The binder covered a patch on thioredoxin from Campylobacterota where a short helix offered proline, leucine and isoleucine side chains. Beside it ran loops that mixed polar, charged and hydrophobic residues, and nearby lay the start of another helix.

Target sequence: MKKITISLILIVLTLLAHDFGNVPEKKLSQIKKDRPLMVMIGKTHCIWCDSMAPQIKEIKEQYPKTVIYYMNVDKAPLDAINNNISELPVQLFYDKNGKEVARHVGYINKKGLLEYLRKYGVLVE

The starting design was a helical minibinder of 78 residues that could not be placed on the target with confidence.

Starting sequence: DEPRQEAQFLFFYLSKLKKMDLDKDEQEELARLYIKAFDYLSVYASEKFSDSEKREARKDFKKAFRLLKKLLKKKKKQ

Predicted complex (target, then binder):
Amino acid sequence: MKKITISLILIVLTLLAHDFGNVPEKKLSQIKKDRPLMVMIGKTHCIWCDSMAPQIKEIKEQYPKTVIYYMNVDKAPLDAINNNISELPVQLFYDKNGKEVARHVGYINKKGLLEYLRKYGVLVE
Amino acid sequence: DEPRQEAQFLFFYLSKLKKMDLDKDEQEELARLYIKAFDYLSVYASEKFSDSEKREARKDFKKAFRLLKKLLKKKKKQ
Repeated sequence: MKKITISLILIVLTLLAHDFGNVPEKKLSQIKKDRPLMVMIGKTHCIWCDSMAPQIKEIKEQYPKTVIYYMNVDKAPLDAINNNISELPVQLFYDKNGKEVARHVGYINKKGLLEYLRKYGVLVE
Repeated sequence: DEPRQEAQFLFFYLSKLKKMDLDKDEQEELARLYIKAFDYLSVYASEKFSDSEKREARKDFKKAFRLLKKLLKKKKKQ
């Protein structure tokens, strides 16, 4: 009983830590890049990815027209390899023509992420 | 640190292979090796894994690295 309960709690906590809210999950190769957008790249059991998830959820809730996707490298390793993802987390920024115009590697908090979103024309206020 | 350097070396070889014409089985092998590199880093960085588990993860990673080198050598002959 206690072992099963503890395991269920750990599973739920892991799922909640990966809660990106209204941010859709897609592979990079499946994302239509016809507008400025950001893709958050992470994986399961990534502490810094887990730390960013609630902050990205807040951004999407506050700016629902801002286009953000999440890609999990466990589900899309070839997409990650083809885009030179060798550290996690990563945030990729695309312009309206589908060109990657910036990337940030590592953890960045909500304030810093909003600065990137504004700078590269992704944020829709 | 040493595990990050080892993983970066693996990622370098993976980037070389992705530029080659790989069949479906080779692509799946590449994907498995890529994930093992991240799994190794995750285990090594975590306090919740024992020294025994960390040693086992590194052993699996080294096995994966050896297979990657074989795949690269095979593709260079083509």

All structures and outcomes described here were predicted by computation, and none was checked by experiment.

## Variant 1

Replacing F with N at position 11, Q with E at position 27 and S with R at position 42 lowered predicted affinity relative to the start. Neither design had a reliable placement, so contacts could not explain the fall.

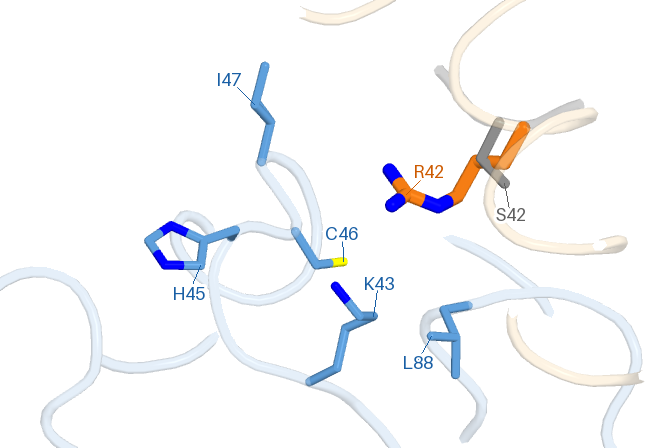
S to R at position 42, with the old binder laid onto the new pose, showing the old side chain in gray, the new in orange and target K43, H45, C46, I47 and L88 in blue. In every panel, a dashed line is a polar contact in that particular model; the text goes by what most predictions agree on, which may be fewer bonds.

## Variant 2

With Q to F at position 8 and Y to L at position 34, predicted affinity fell below that of the start. The first helix gained an aromatic ring and the second lost one, but the binding geometry remained uncertain.

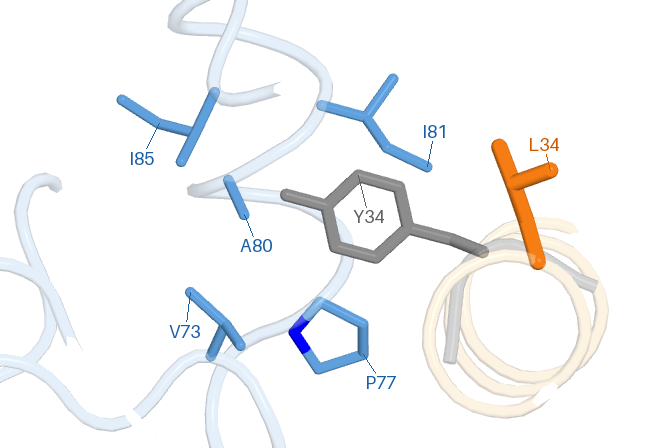
Y to L at position 34, with target V73, P77, A80, I81 and I85.

## Variant 3

F to Y at position 38 reduced predicted affinity. It added only a hydroxyl to a ring on the second helix, and without a trustworthy pose the cost could not be traced.

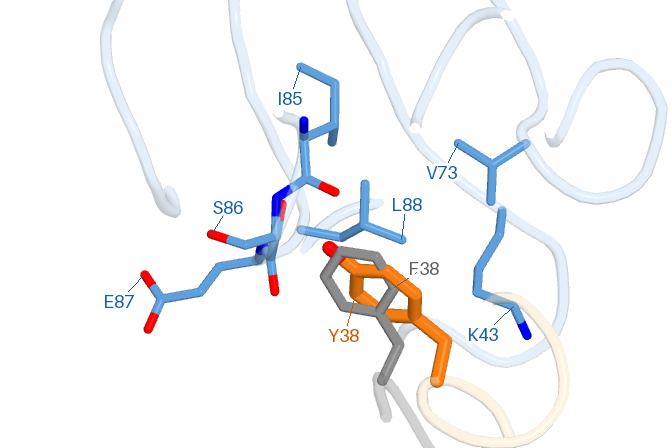
F to Y at position 38, with target K43, S86, E87 and L88.

## Variant 4

Combining F to G at position 11, K to E at position 18 and F to I at position 38 made predicted affinity fall. Glycine can destabilize a helix, but no dependable contacts pointed to a cause. The starting design was retained.

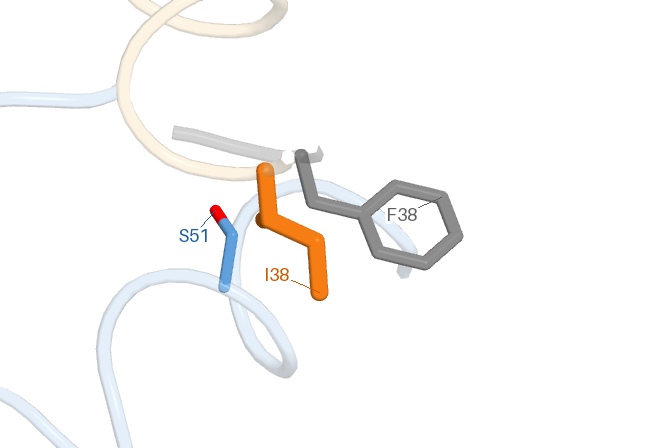
F to I at position 38, with target S51 and the old binder laid onto the new pose.

## Variant 5

On its own, F to I at position 38 raised predicted affinity and gave the best design so far. The binder now had a credible placement, with I38 against target K43 and S86. A smaller, branched side chain probably fitted these loops better than either aromatic ring. The fall in variant 4 therefore appeared to involve its other replacements.

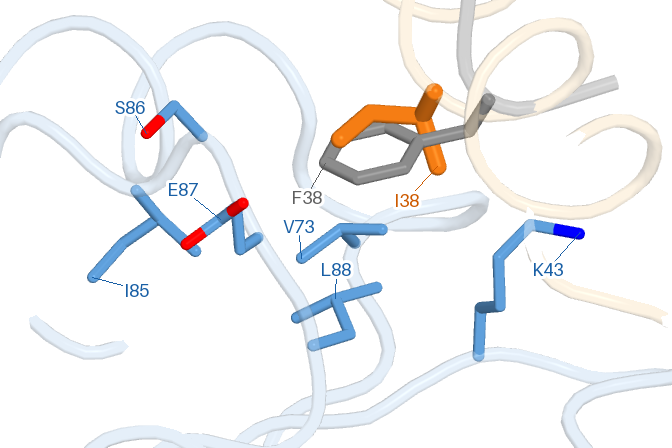
F to I at position 38, with target K43, V73, S86 and L88.

## Variant 6

After A to Q at position 31 and D to E at position 39, predicted affinity fell sharply. Binder A31 had rested against target P77, and D39 had formed a salt bridge with target K43, but now the placement became unreliable. Glutamine may have been too large for the space beside the proline, although its effect was not isolated.

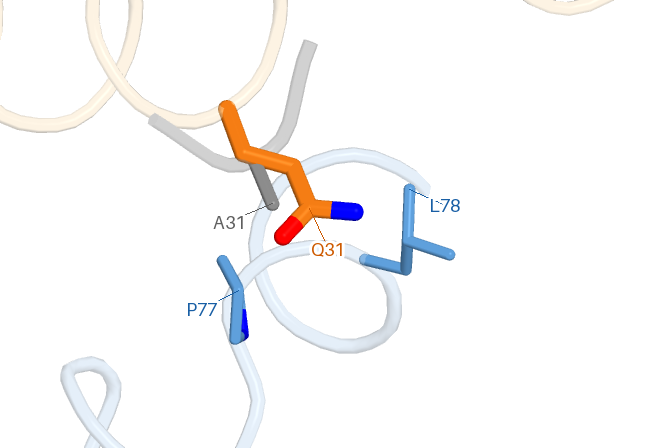
A to Q at position 31, with target P77 and L78.

## Variant 7

R to K at position 55 left predicted affinity about the same and was not kept. Both side chains were positively charged, and neither made lasting contact with the target from the third helix.

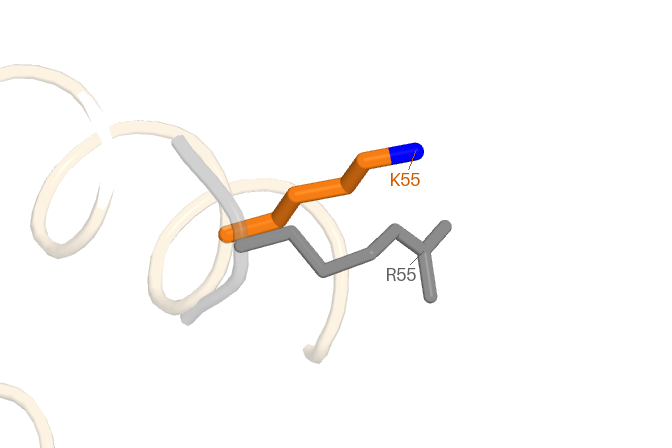
R to K at position 55, with no target residue near enough to draw.

## Variant 8

With S to D at position 46, predicted affinity rose, and the replacement was carried forward. Serine in this binder loop had no stable partner, whereas aspartate lay against target I47. Since isoleucine cannot pair with a charge, the benefit probably came from packing or from the shape of the loop.

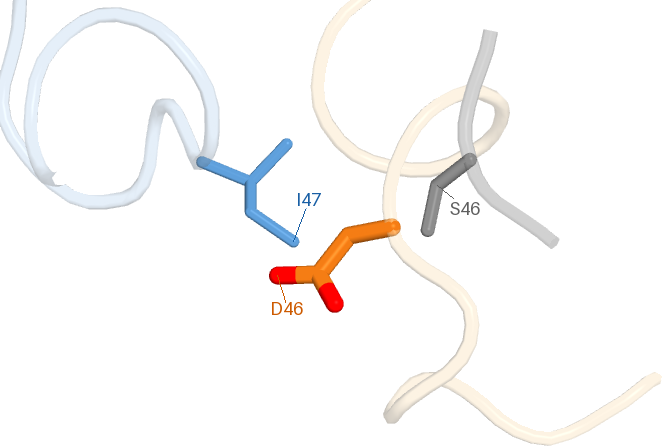
S to D at position 46, with target I47.

## Variant 9

S to F at position 15 and I to T at position 35 produced a large rise in predicted affinity, and both were kept. On the first helix, S15 had made no persistent contact, but F15 reached target I81, N84 and S86, and neighboring binder L14 also settled against I81. On the second helix, I35 had packed against target P77, while T35 only grazed target D74 and P77.

Burial of the broad phenyl ring was the likelier source of the gain, although this variant did not separate the replacements.

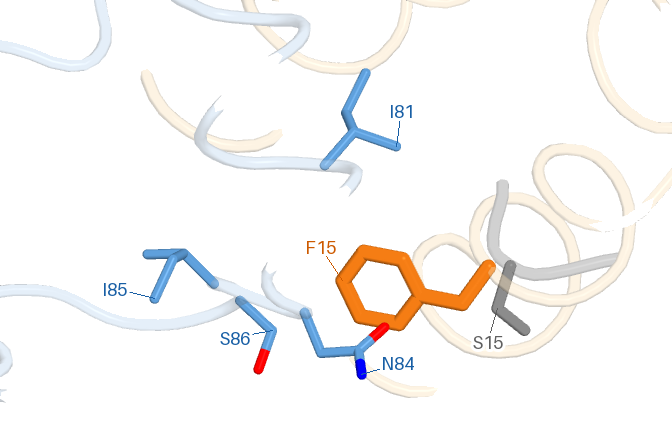
S to F at position 15, with target I81, N84, I85 and S86.

## Variant 10

This variant carried K to G at position 18, A to K at position 45 and F to Y at position 49, and its predicted affinity fell. Binder K18 had lain across target I81 and N82, which glycine scarcely reached, and neither K45 nor Y49 engaged the target steadily. Binder L14 and Y34 also lost packing against target I81 and I85, respectively, though F15 gained I85. Losing lysine's long hydrocarbon stem plausibly contributed.

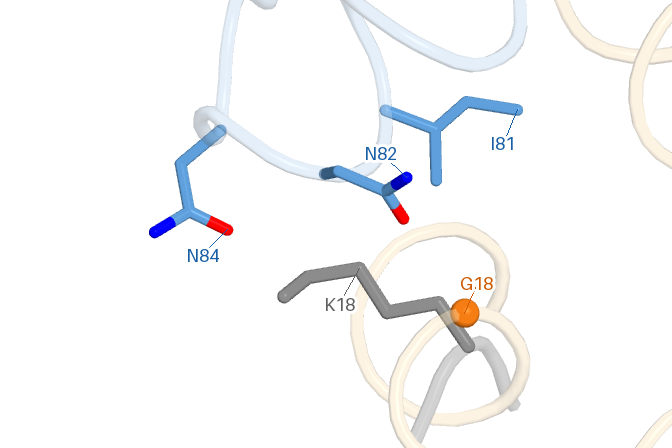
K to G at position 18, with target I81, N82 and N84.

## Variant 11

Together, L to N at position 30, D to E at position 46 and K to L at position 48 sent predicted affinity steeply down. The binder no longer had a well-defined placement. Its L30 had packed against target I81, while D46 and K48 had only brushed target I47 and H45. Putting a polar amide into the hydrophobic contact was a likely, though unseparated, cause.

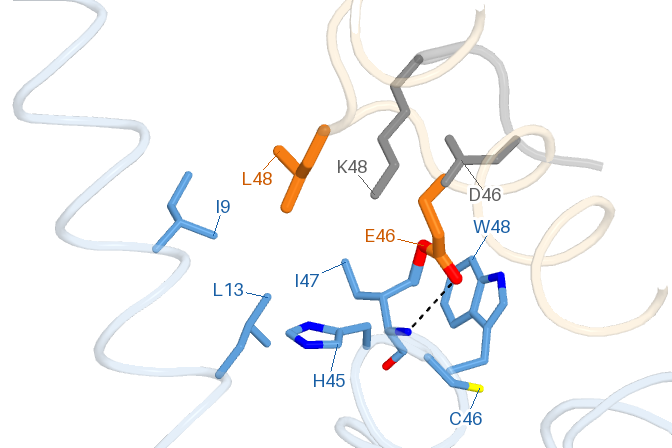
D to E at position 46 and K to L at position 48, with target H45, C46, I47 and W48.

## Variant 12

F to E at position 9, D to N at position 39 and K to N at position 48 raised predicted affinity, and all three entered the best design so far. Binder D39 had paired with target K43 but also sat near the negative target D74. Neutral N39 retained only a light touch on K43, suggesting that relief of repulsion may have outweighed the salt bridge.

Position 9 remained without a steady partner, position 48 lost its marginal contact with target H45, and binder Q8 gained a hydrogen bond to the backbone of target S86. No single replacement could be credited.

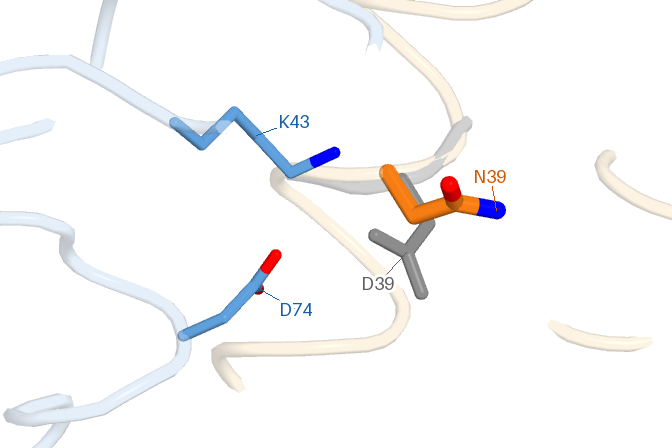
D to N at position 39, with target K43 and D74.

## Variant 13

F to Y at position 49 made no appreciable difference to predicted affinity, so phenylalanine stayed. Either ring merely skimmed target H45 from the binder loop, apparently leaving the hydroxyl little to do.

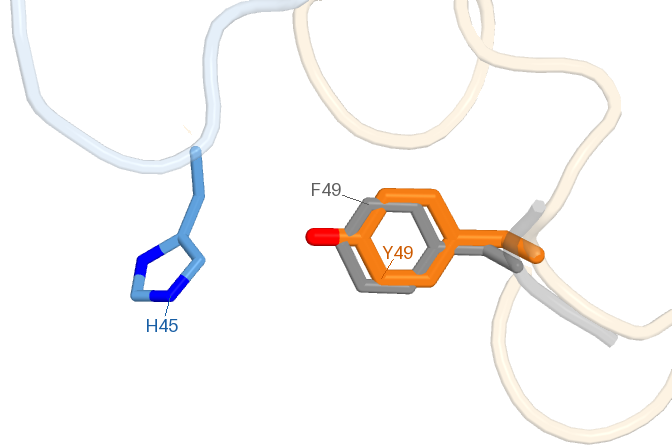
F to Y at position 49, with target H45.

## Variant 14

When Q to N at position 8 was paired with F to S at position 15, predicted affinity fell greatly. Binder Q8 had hydrogen-bonded to target S86, including its backbone, and F15 had covered target I81, N84 and S86. Neither shorter side chain held a contact, and binder L14 lost target I81 too. This agreed with the reading of variant 9, although the lost hydrogen bonds could also have mattered.

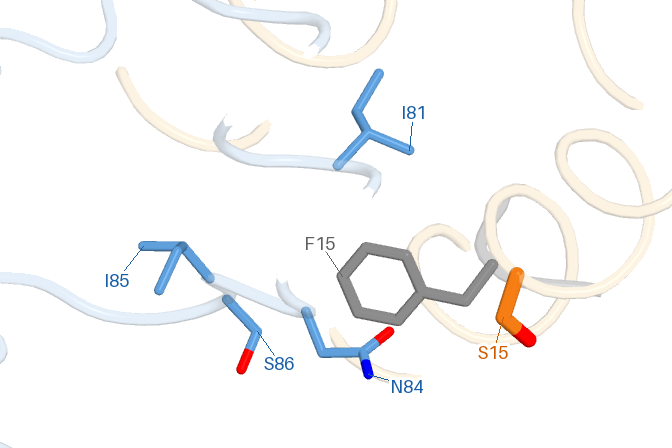
F to S at position 15, with target I81, N84, I85 and S86.

## Variant 15

Q to K at position 27 and S to V at position 42 brought a rise in predicted affinity, and both were retained. Glancing contacts on the second helix became firmer packing, with K27 against target L78 and V42 against target K43 and C46, although binder I38 gave up K43. Both replacements offered more nonpolar surface, so either could have supplied the gain.

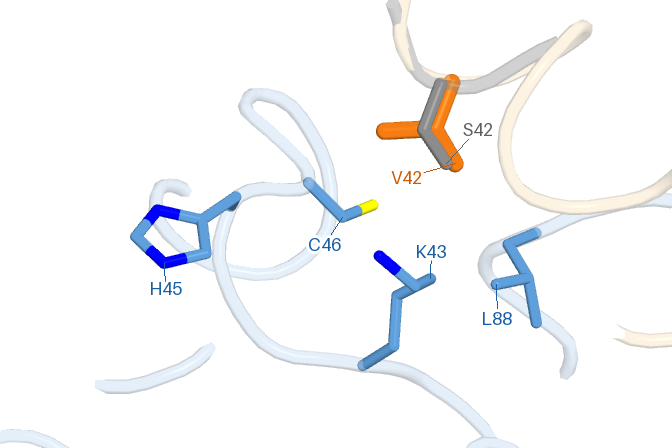
S to V at position 42, with target K43, H45, C46 and L88.

## Variant 16

After L to A at position 41, predicted affinity fell. Leucine had only lightly touched target S86 and E87, and alanine still brushed S86. Elsewhere, binder Y34 lost its packing against target I85, and V42 shifted from target K43 to L88. Leucine thus seemed to help position its neighbors despite having little direct contact.

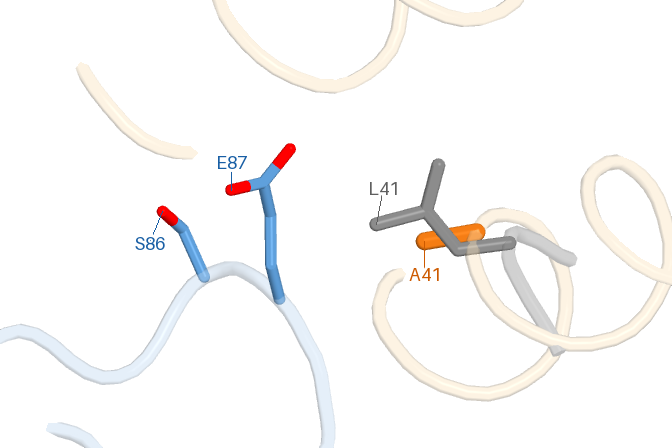
L to A at position 41, with target S86 and E87.

## Variant 17

L to A at position 30, L to A at position 41 and F to Y at position 49 caused a large fall in predicted affinity. Unlike L30, A30 hardly reached target I81, and binder F15 lost its packing against target I81 and S86. A41 again only grazed S86.

Binder Y49 gained a hydrogen bond to the backbone of target H45 and packing against target I47, while T35 and N39 engaged target P77 and K43, respectively. These additions apparently could not compensate for shortening both leucines.

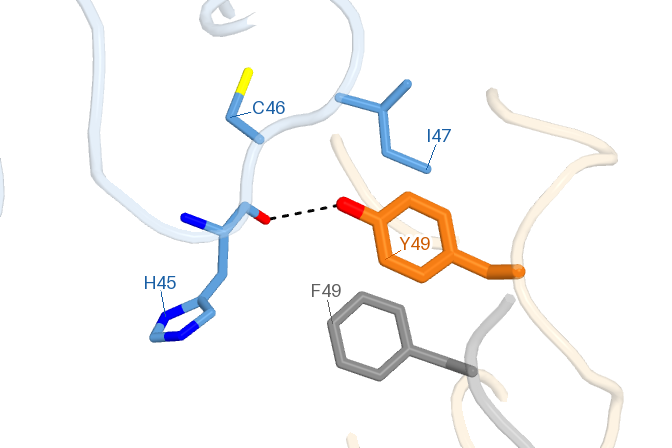
F to Y at position 49, with target H45, C46 and I47.

## Variant 18

With L to A at position 30, D to K at position 51 and D to E at position 60, predicted affinity dropped sharply. Positions 51 and 60, on the third helix, had no stable target contact before or after. Position 30 lost target I81, and binder F15 lost target I81, N84 and S86, despite new contacts by binder T35, N39 and V42. Every variant that removed L30 had fared much worse, suggesting that it supported the packing around I81, though it was never replaced alone.

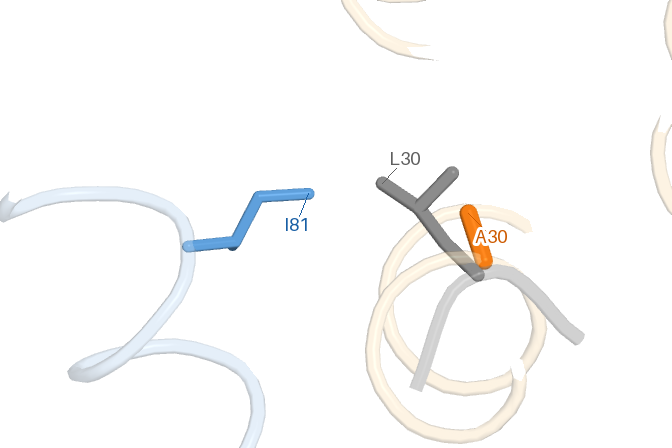
L to A at position 30, with target I81.

## What the target wanted from a binder

Variant 15 was the best design overall, with a confidently modelled interface and predicted affinity far above the start. It carried the replacements from variants 5, 8, 9, 12 and 15.

Final sequence: DEPRQEAQELFFYLFKLKKMDLDKDEKEELARLYTKAINYLVVYADENFSDSEKREARKDFKKAFRLLKKLLKKKKKQ

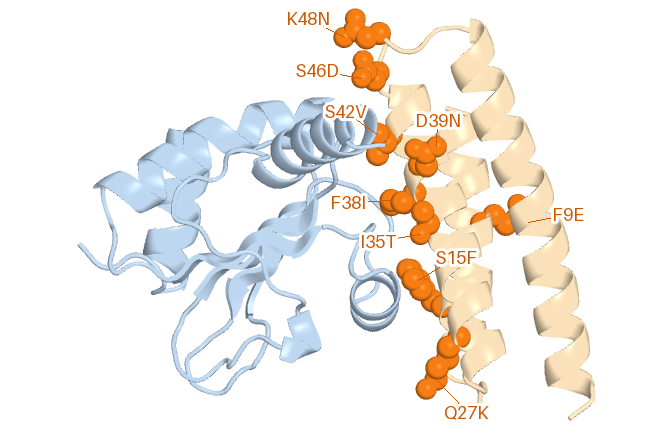
The final complex, with the target pale blue, the binder pale orange and side chains that differ from the start as orange spheres.

The predictions chiefly favored substantial nonpolar surface around target I81, supplied by binder L14, F15, L30, Y34 and the stem of K18. Y34 also spanned target V73, P77, A80 and I85, while small A31 fitted against target P77 and L78, and K27 lay along L78. Polar contacts accompanied this packing: binder K18 hydrogen-bonded to target N84 and the backbones of I81 and N82, Y34 bonded to the backbone of target I85, and R4 formed a salt bridge with target E87.

Along the target's loops, the favored design placed F11 against target S86, branched I38 against target E87 and L88, and V42 against target K43 and C46, with L41 as apparent support. Binder D46 met target I47, and a neutral residue at position 39 appeared to suit the mixed charges of target K43 and D74.

The predictions argued against aromatic rings at position 38 and alanine at position 41. With less certainty, because the replacements came in groups, they also disfavored enlarging position 31, removing the ring at position 34, or putting smaller side chains at positions 8, 15, 18 and 30.